# Minibinder design review: uroporphyrin-III C-methyltransferase

The target was a bacterial uroporphyrin-III C-methyltransferase.

Target sequence: MPVGHEMSDLQRPFLLFTEVGGLAETAPTAIFSVLQRGAVAVTTIHLKRIYDAPSPEDGYRVLVDRVWPRGMTKEKADIDLWAKDIAPSAELRKWFCHDPAKWSDFQKKYREELERNKPALKELMAKAGEKGGRLTLLFGAKDEEHNQAVVLHAFMQSM

Starting binder: QYPYYFYLDGLYFYYSSYYDAREDLEDRRDAIENGDYDYDDTEEDRAYYAALYEAVLEEMRNL

Modelled complex:
Amino acid sequence: MPVGHEMSDLQRPFLLFTEVGGLAETAPTAIFSVLQRGAVAVTTIHLKRIYDAPSPEDGYRVLVDRVWPRGMTKEKADIDLWAKDIAPSAELRKWFCHDPAKWSDFQKKYREELERNKPALKELMAKAGEKGGRLTLLFGAKDEEHNQAVVLHAFMQSM
Amino acid sequence: QYPYYFYLDGLYFYYSSYYDAREDLEDRRDAIENGDYDYDDTEEDRAYYAALYEAVLEEMRNL
């Protein structure tokens, strides 16, 4: 490591998705064959601000902000994955800039991005299933109702 | 494997490609310019983001 500091894996979301997505298709696991056609074993998906205290009930903790949240260390964040590539594109994030008047259009535009990124979402769901089937989507925004995690949550529920 | 890195806000960020490291720094620069952080207009927050902005620009020069 060029800088002698060990914090890198949580800051490299692409590697985590690649590692999960590399698994070969095999015989069904503990879920009934009908549920296996759904391709994921996640039973609950939660939303939580990254600034709220971590809980064992959070399960697989995934940050879905494009930019690392202010004041959070690796230890305080206690995340399993920084899923930067699932967050809105830089262009979409800049365009939205937390403007409530743009909320309806933002939802449509981000859903279009998520449609193109379904393989990454399926890998995320599979990883959460390996970790007990609880998934918590973490976000930094103060507006808990009009942010990208709300859209992502609804999208993943409908997959 | 991760030769591209920078240090901001007490953390190191490592990338396998120059493009990814640069994109992260550009995202941070743009967020500060647009006020797209969880930002209160206090003297403390203004000072914090001004210093962070200069640190981001310095890391971009050194990347």

All structures and binding effects were predicted by computation, not measured in experiments.

## Design 1: F13S and D38V

Replacing the binder's Phe13 in strand 2 with serine and its loop residue Asp38 with valine greatly reduced predicted binding. Phe13 had rested against target Trp68 and Trp82, and Asp38 against target Lys142. The variant could not be placed reliably, so the starting binder remained the baseline.

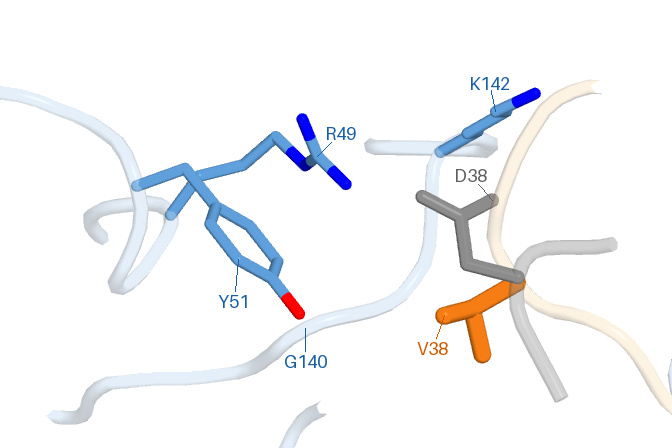
D38V on the baseline pose, with the old side chain gray, the new one orange, and target Arg49, Tyr51, Gly140 and Lys142 blue. In every panel, a dashed line is a polar contact in that particular model; the text follows the consensus of the predictions, so the two can differ.

## Design 2: R28E and D40L

R28E in helix 1 with the loop replacement D40L underperformed badly in silico. Binder Arg28 had only grazed target Val67, Trp68 and Trp82, but Asp40 had formed a salt bridge with target Lys142, which leucine cannot do. No dependable pose emerged, and neither replacement could be singled out.

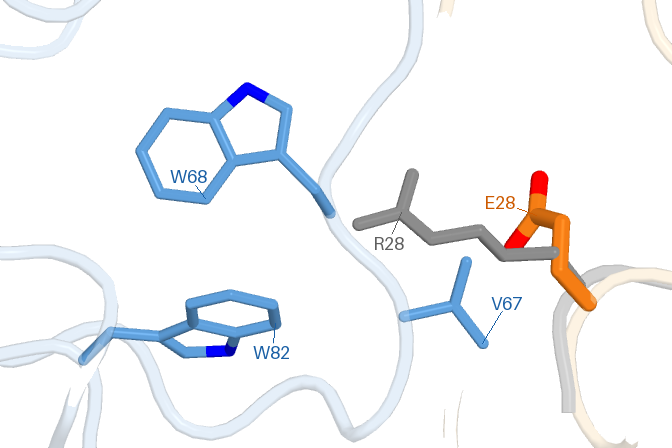
R28E on the baseline pose, beside target Val67, Trp68 and Trp82.

## Design 3: L11V and D24E

Together, L11V in strand 2 and D24E in helix 1 were predicted to impair binding. Leu11 had lain against target Trp68 and Thr73, which the shorter valine scarcely reached. Glu24 kept the salt bridge to target Lys84 and added contact with Trp82, while binder Asp9 gained a hydrogen bond to the backbone of target Gly71. Looser strand packing may have outweighed these additions.

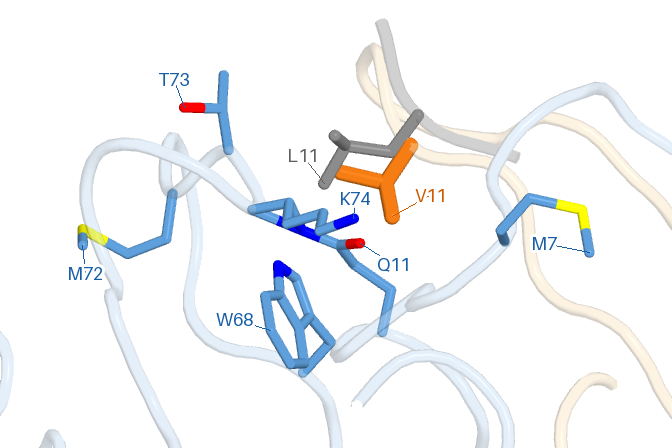
L11V with target Trp68, Met72, Thr73 and Lys74.

## Design 4: N34F and V56I

N34F in helix 1 and V56I in helix 2 gave a predicted gain and became the baseline. Asn34 had only brushed target Lys94 and Cys97, whereas phenylalanine settled against Lys94, whose long carbon chain can support a ring. Position 56 had no lasting target contact before or after. Binder Arg28 also came to rest on target Val67, while binder Tyr2 left target Leu15. The ring offered a plausible explanation, although an indirect contribution from Ile56 remained possible.

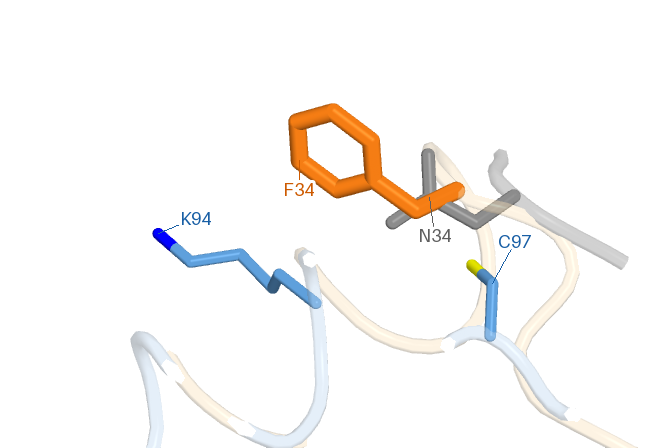
N34F beside target Lys94 and Cys97.

## Design 5: F13Y

F13Y alone was predicted to diminish binding sharply. The binder shifted, and the ring kept its contact with target Trp68 but lost Trp82. Tyrosine adds only a hydroxyl, which suggested that this aromatic patch poorly accommodated the extra polarity or length.

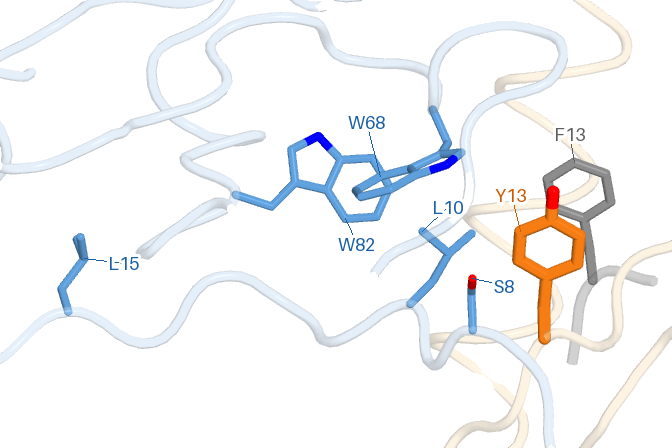
F13Y near target Leu15, Trp68 and Trp82.

## Design 6: F13Y and F34N

Combining F13Y with the reversion F34N produced a large predicted loss. In a shifted pose, Tyr13 touched target Phe14 and both tryptophans. Asn34 gave up close packing with target Lys94, and binder Asp36 stopped packing against target Arg93. Reaching both tryptophans was evidently not enough.

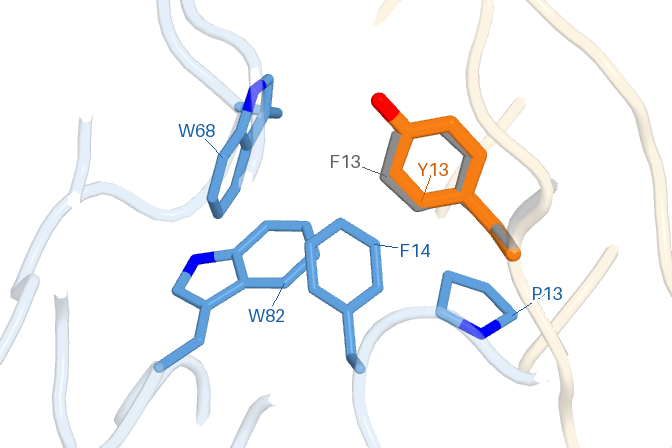
F13Y with target Phe14, Trp68 and Trp82, the old binder overlaid on the new pose.

## Design 7: F13Y and D30R

With F13Y and the helix 1 replacement D30R, predicted binding fell steeply. No credible bound arrangement was found. Asp30 had paired with target Lys94, so arginine probably added charge repulsion to the cost of tyrosine.

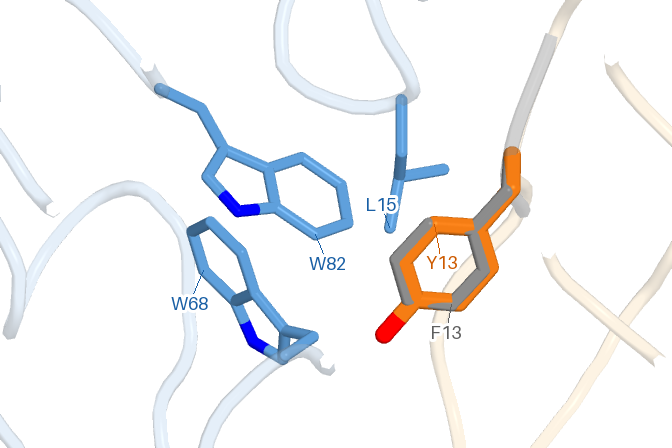
F13Y on the baseline pose, near target Leu15, Trp68 and Trp82.

## Design 8: D30E

D30E left predicted binding essentially unchanged and was not adopted. Glutamate preserved both the packing and the salt bridge with target Lys94, whose flexibility presumably absorbed the extra length.

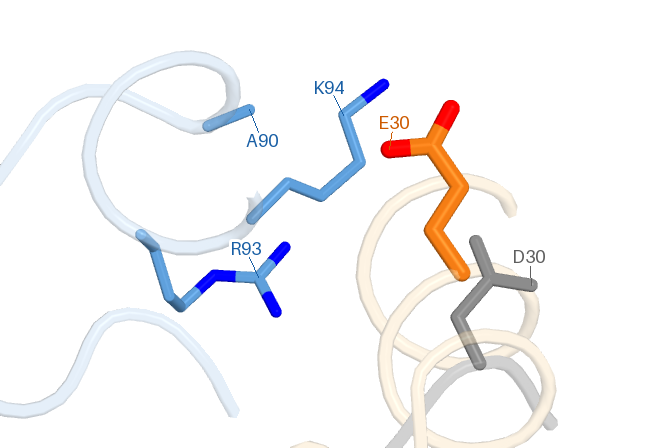
D30E beside target Ala90, Arg93 and Lys94.

## Design 9: D27Y

D27Y in helix 1 was predicted to impair binding severely. Asp27 had sat against target Arg66 in a salt bridge, and the variant had no trustworthy pose. Lost charge, added bulk or both could have been responsible.

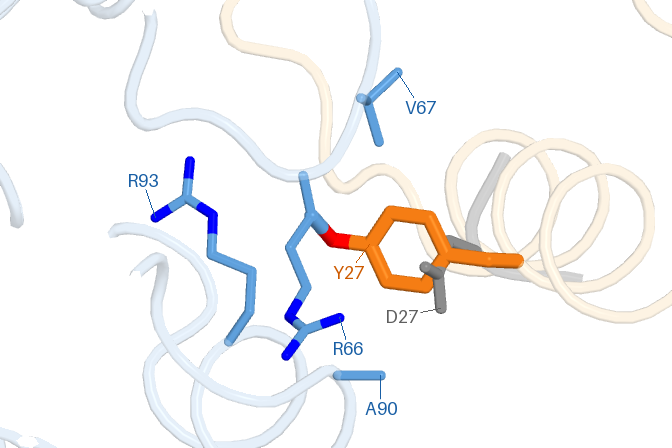
D27Y among target Arg66, Val67, Ala90 and Arg93.

## Design 10: D27Y and D38A

The design with D27Y and D38A underperformed by a wide margin in silico. Besides losing an acid at target Arg66, it removed the side chain that had touched target Lys142 and hydrogen-bonded to its backbone. Its placement was uncertain, and the damage from D27Y alone obscured any effect of alanine.

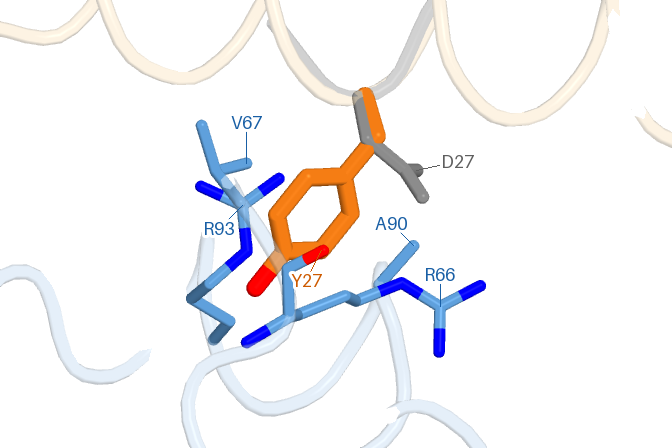
D27Y on the baseline pose, near target Arg66 and Arg93.

## Design 11: L11N

L11N in strand 2 was predicted to boost binding and joined the baseline. Leucine had leaned on target Thr73. Asparagine kept that contact, reached Lys74 and hydrogen-bonded to the backbone of Met72 and Lys74. As the pose shifted, the binder's Tyr12 backbone bonded to target Lys74, its Phe13 packed against the same residue, and its Asp9 bonded to the backbone of target Gly71. A short polar side chain seemed to suit this accessible backbone, offering bonds that leucine and valine could not.

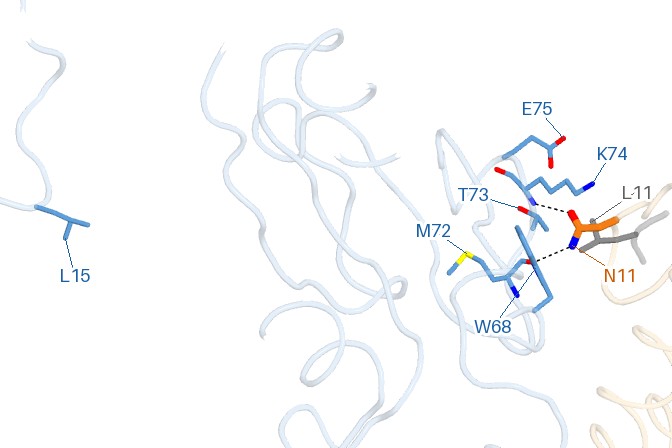
L11N alongside target Met72, Thr73 and Lys74.

## Design 12: F13I and E23Q

Predicted binding was reduced by F13I with the helix 1 replacement E23Q. Phe13 had packed against target Trp68, Lys74 and Trp82, but isoleucine only skimmed Trp82. Neutral Gln23 lost the salt bridge to target Arg66. The binder moved, its Tyr15 gaining a hydrogen bond to target Lys84, while its Asn11 packing and Tyr12 bond at target Lys74 disappeared. Either replacement could have contributed.

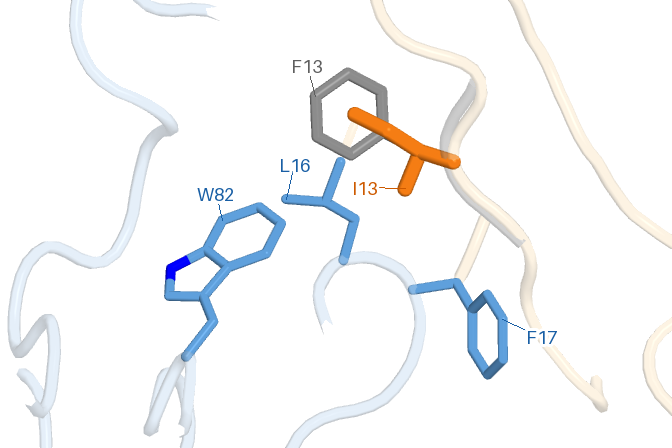
F13I with target Leu16, Phe17 and Trp82, the old binder overlaid on the new pose.

## Design 13: D30E

On the baseline containing Asn11, D30E again made no appreciable difference to predicted binding and was left out. Glutamate held target Lys94 as aspartate had, though binder Asp36 lost a backbone hydrogen bond to target His98. Charge appeared to matter more than length at position 30.

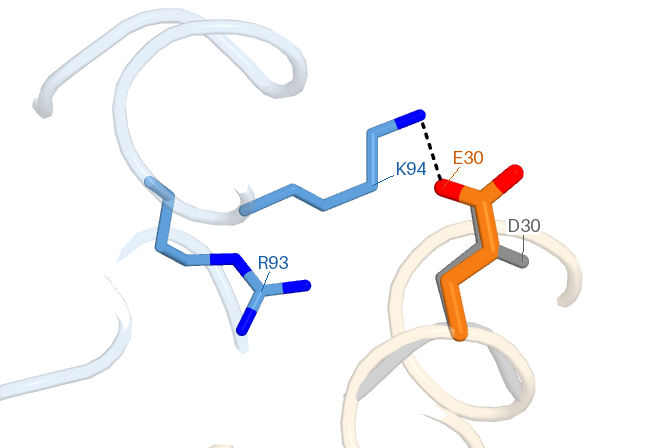
D30E with target Arg93 and Lys94, the old binder overlaid on the new pose.

## Design 14: N11R and D36W

N11R and the loop replacement D36W brought a predicted loss. Arg11 retained target Met72 and Thr73 but lost Lys74, perhaps through charge repulsion. Trp36 exchanged the salt bridge to target Arg93 and hydrogen bonds to His98 for a bond to the Arg93 backbone and packing against Arg93, Phe96 and Phe106. In the shifted pose, binder Tyr12 and Phe13 let go of target Lys74, and Phe13 also left target Trp82. The new hydrophobic contacts apparently did not compensate.

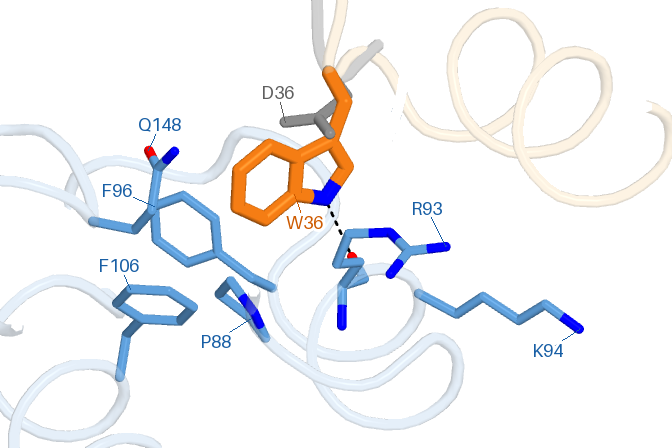
D36W with target Arg93, Phe96 and Phe106, the old binder overlaid on the new pose.

## Design 15: N11D and D45N

N11D with the helix 2 replacement D45N outperformed the baseline in silico, and both were carried forward. Asp11 lost the bond to target Met72 but kept its Thr73 and Lys74 contacts and added a salt bridge to Lys74. Asn45 traded a salt bridge with target Arg70 for a hydrogen bond.

Elsewhere, binder Tyr39 met target Arg70, and target Lys142 gained a bond to the binder's Asp38 backbone while losing its bridge to Asp40. Binder Phe13 left target Lys74, and the binder's Asp36 backbone released target His98. The new charge pair may have helped, but neither replacement was tested alone.

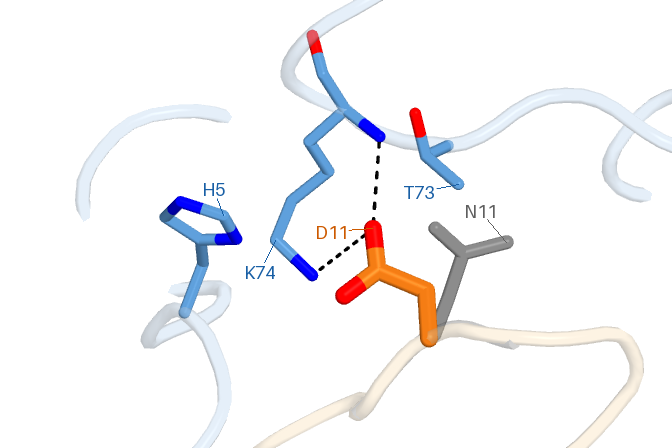
N11D with target Thr73 and Lys74, the old binder overlaid on the new pose.

## Design 16: N45W

N45W was predicted to diminish binding greatly. The hydrogen bond to target Arg70 vanished, tryptophan found no stable partner, and the binder adopted a different pose. The site seemed to favor a compact polar group over a bulky ring.

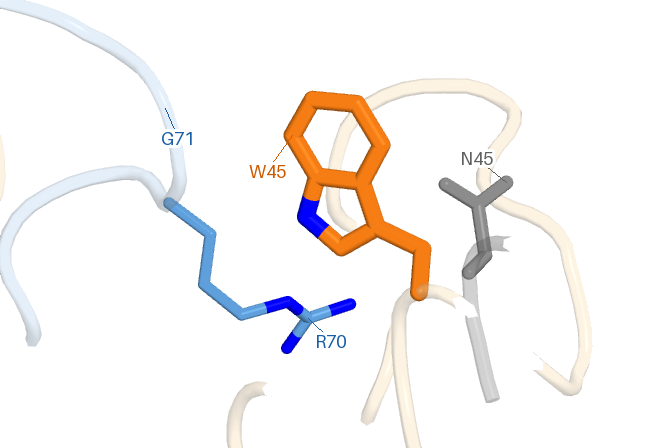
N45W with target Arg70 and Gly71, the old binder overlaid on the new pose.

## Design 17: F13M and D27Y

Pairing F13M with D27Y caused a heavy predicted loss. It removed both the ring facing target Trp68 and Trp82 and an acid facing Arg66, and no convincing complex formed. Since D27Y had been costly alone, this revealed little about methionine.

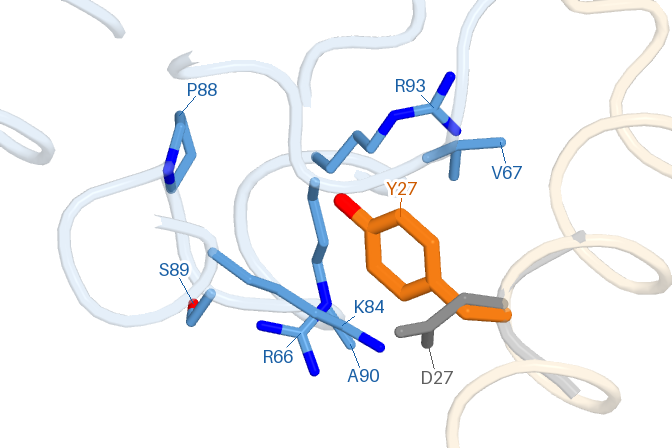
D27Y on the baseline pose, near target Arg66, Val67, Ala90 and Arg93.

## Design 18: D24Q and N45S

D24Q with N45S strongly reduced predicted binding. Gln24 lost the salt bridge to target Lys84, instead touching Trp82 and bonding to the Arg66 backbone. Ser45, perhaps too short, no longer held target Arg70, although binder Tyr37 and Tyr49 now packed there. Binder Asp27, Asp36 and Asp38 also lost some contact with target Arg66, Cys97 and Lys142, respectively. The cost could not be divided between the replacements.

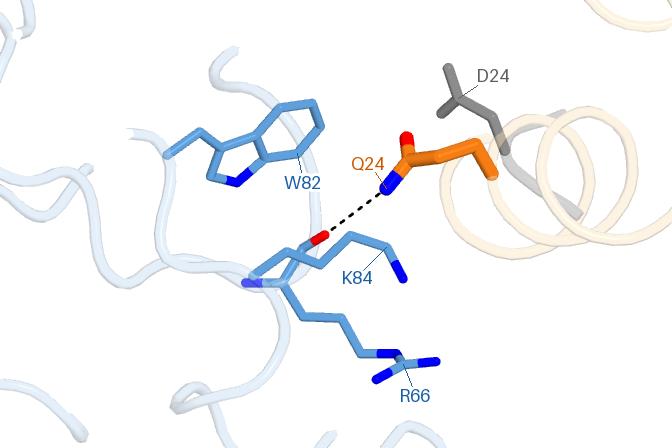
D24Q among target Arg66, Trp82 and Lys84.

## The final design and what the predictions favored

Design 15 was the best overall, carrying L11D, N34F, D45N and V56I. It far outperformed the starting binder in silico, and its interface was modelled with confidence.

Final binder: QYPYYFYLDGDYFYYSSYYDAREDLEDRRDAIEFGDYDYDDTEENRAYYAALYEAILEEMRNL

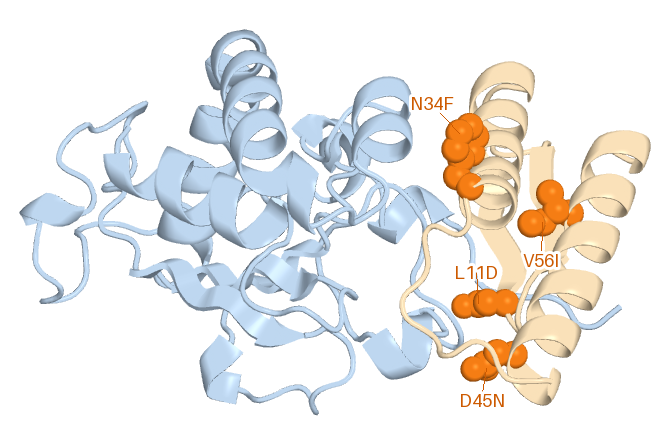
The final complex, with the target pale blue, the binder pale orange and the side chains that differ from the start as orange spheres.

The predictions favored an acidic binder facing the target's arginines and lysines. Binder Glu23 and Asp27 paired with target Arg66, Asp24 with Lys84, Asp30 with Lys94, and Asp36 with Arg93. Either acid served at position 30. Binder Asp38 held target Lys142 through packing and hydrogen bonds.

On strand 2, the models preferred phenylalanine at position 13 against target Trp68 and Trp82, and asparagine or aspartate at position 11 to bond to the target backbone at Lys74. Binder Phe34 against target Lys94 and binder Asn45 at target Arg70 belonged to favored designs, though each arrived with another replacement. The binder's Tyr39, Tyr48 and Tyr49 also engaged that arginine.

The clearest changes to avoid, each a large predicted loss alone, were tyrosine at 13 or 27 and tryptophan at 45. Paired replacements argued less directly against removing the ring at 13, placing positive charge at 11 or 30, shortening 45, or removing the acids at 23, 24 and 36.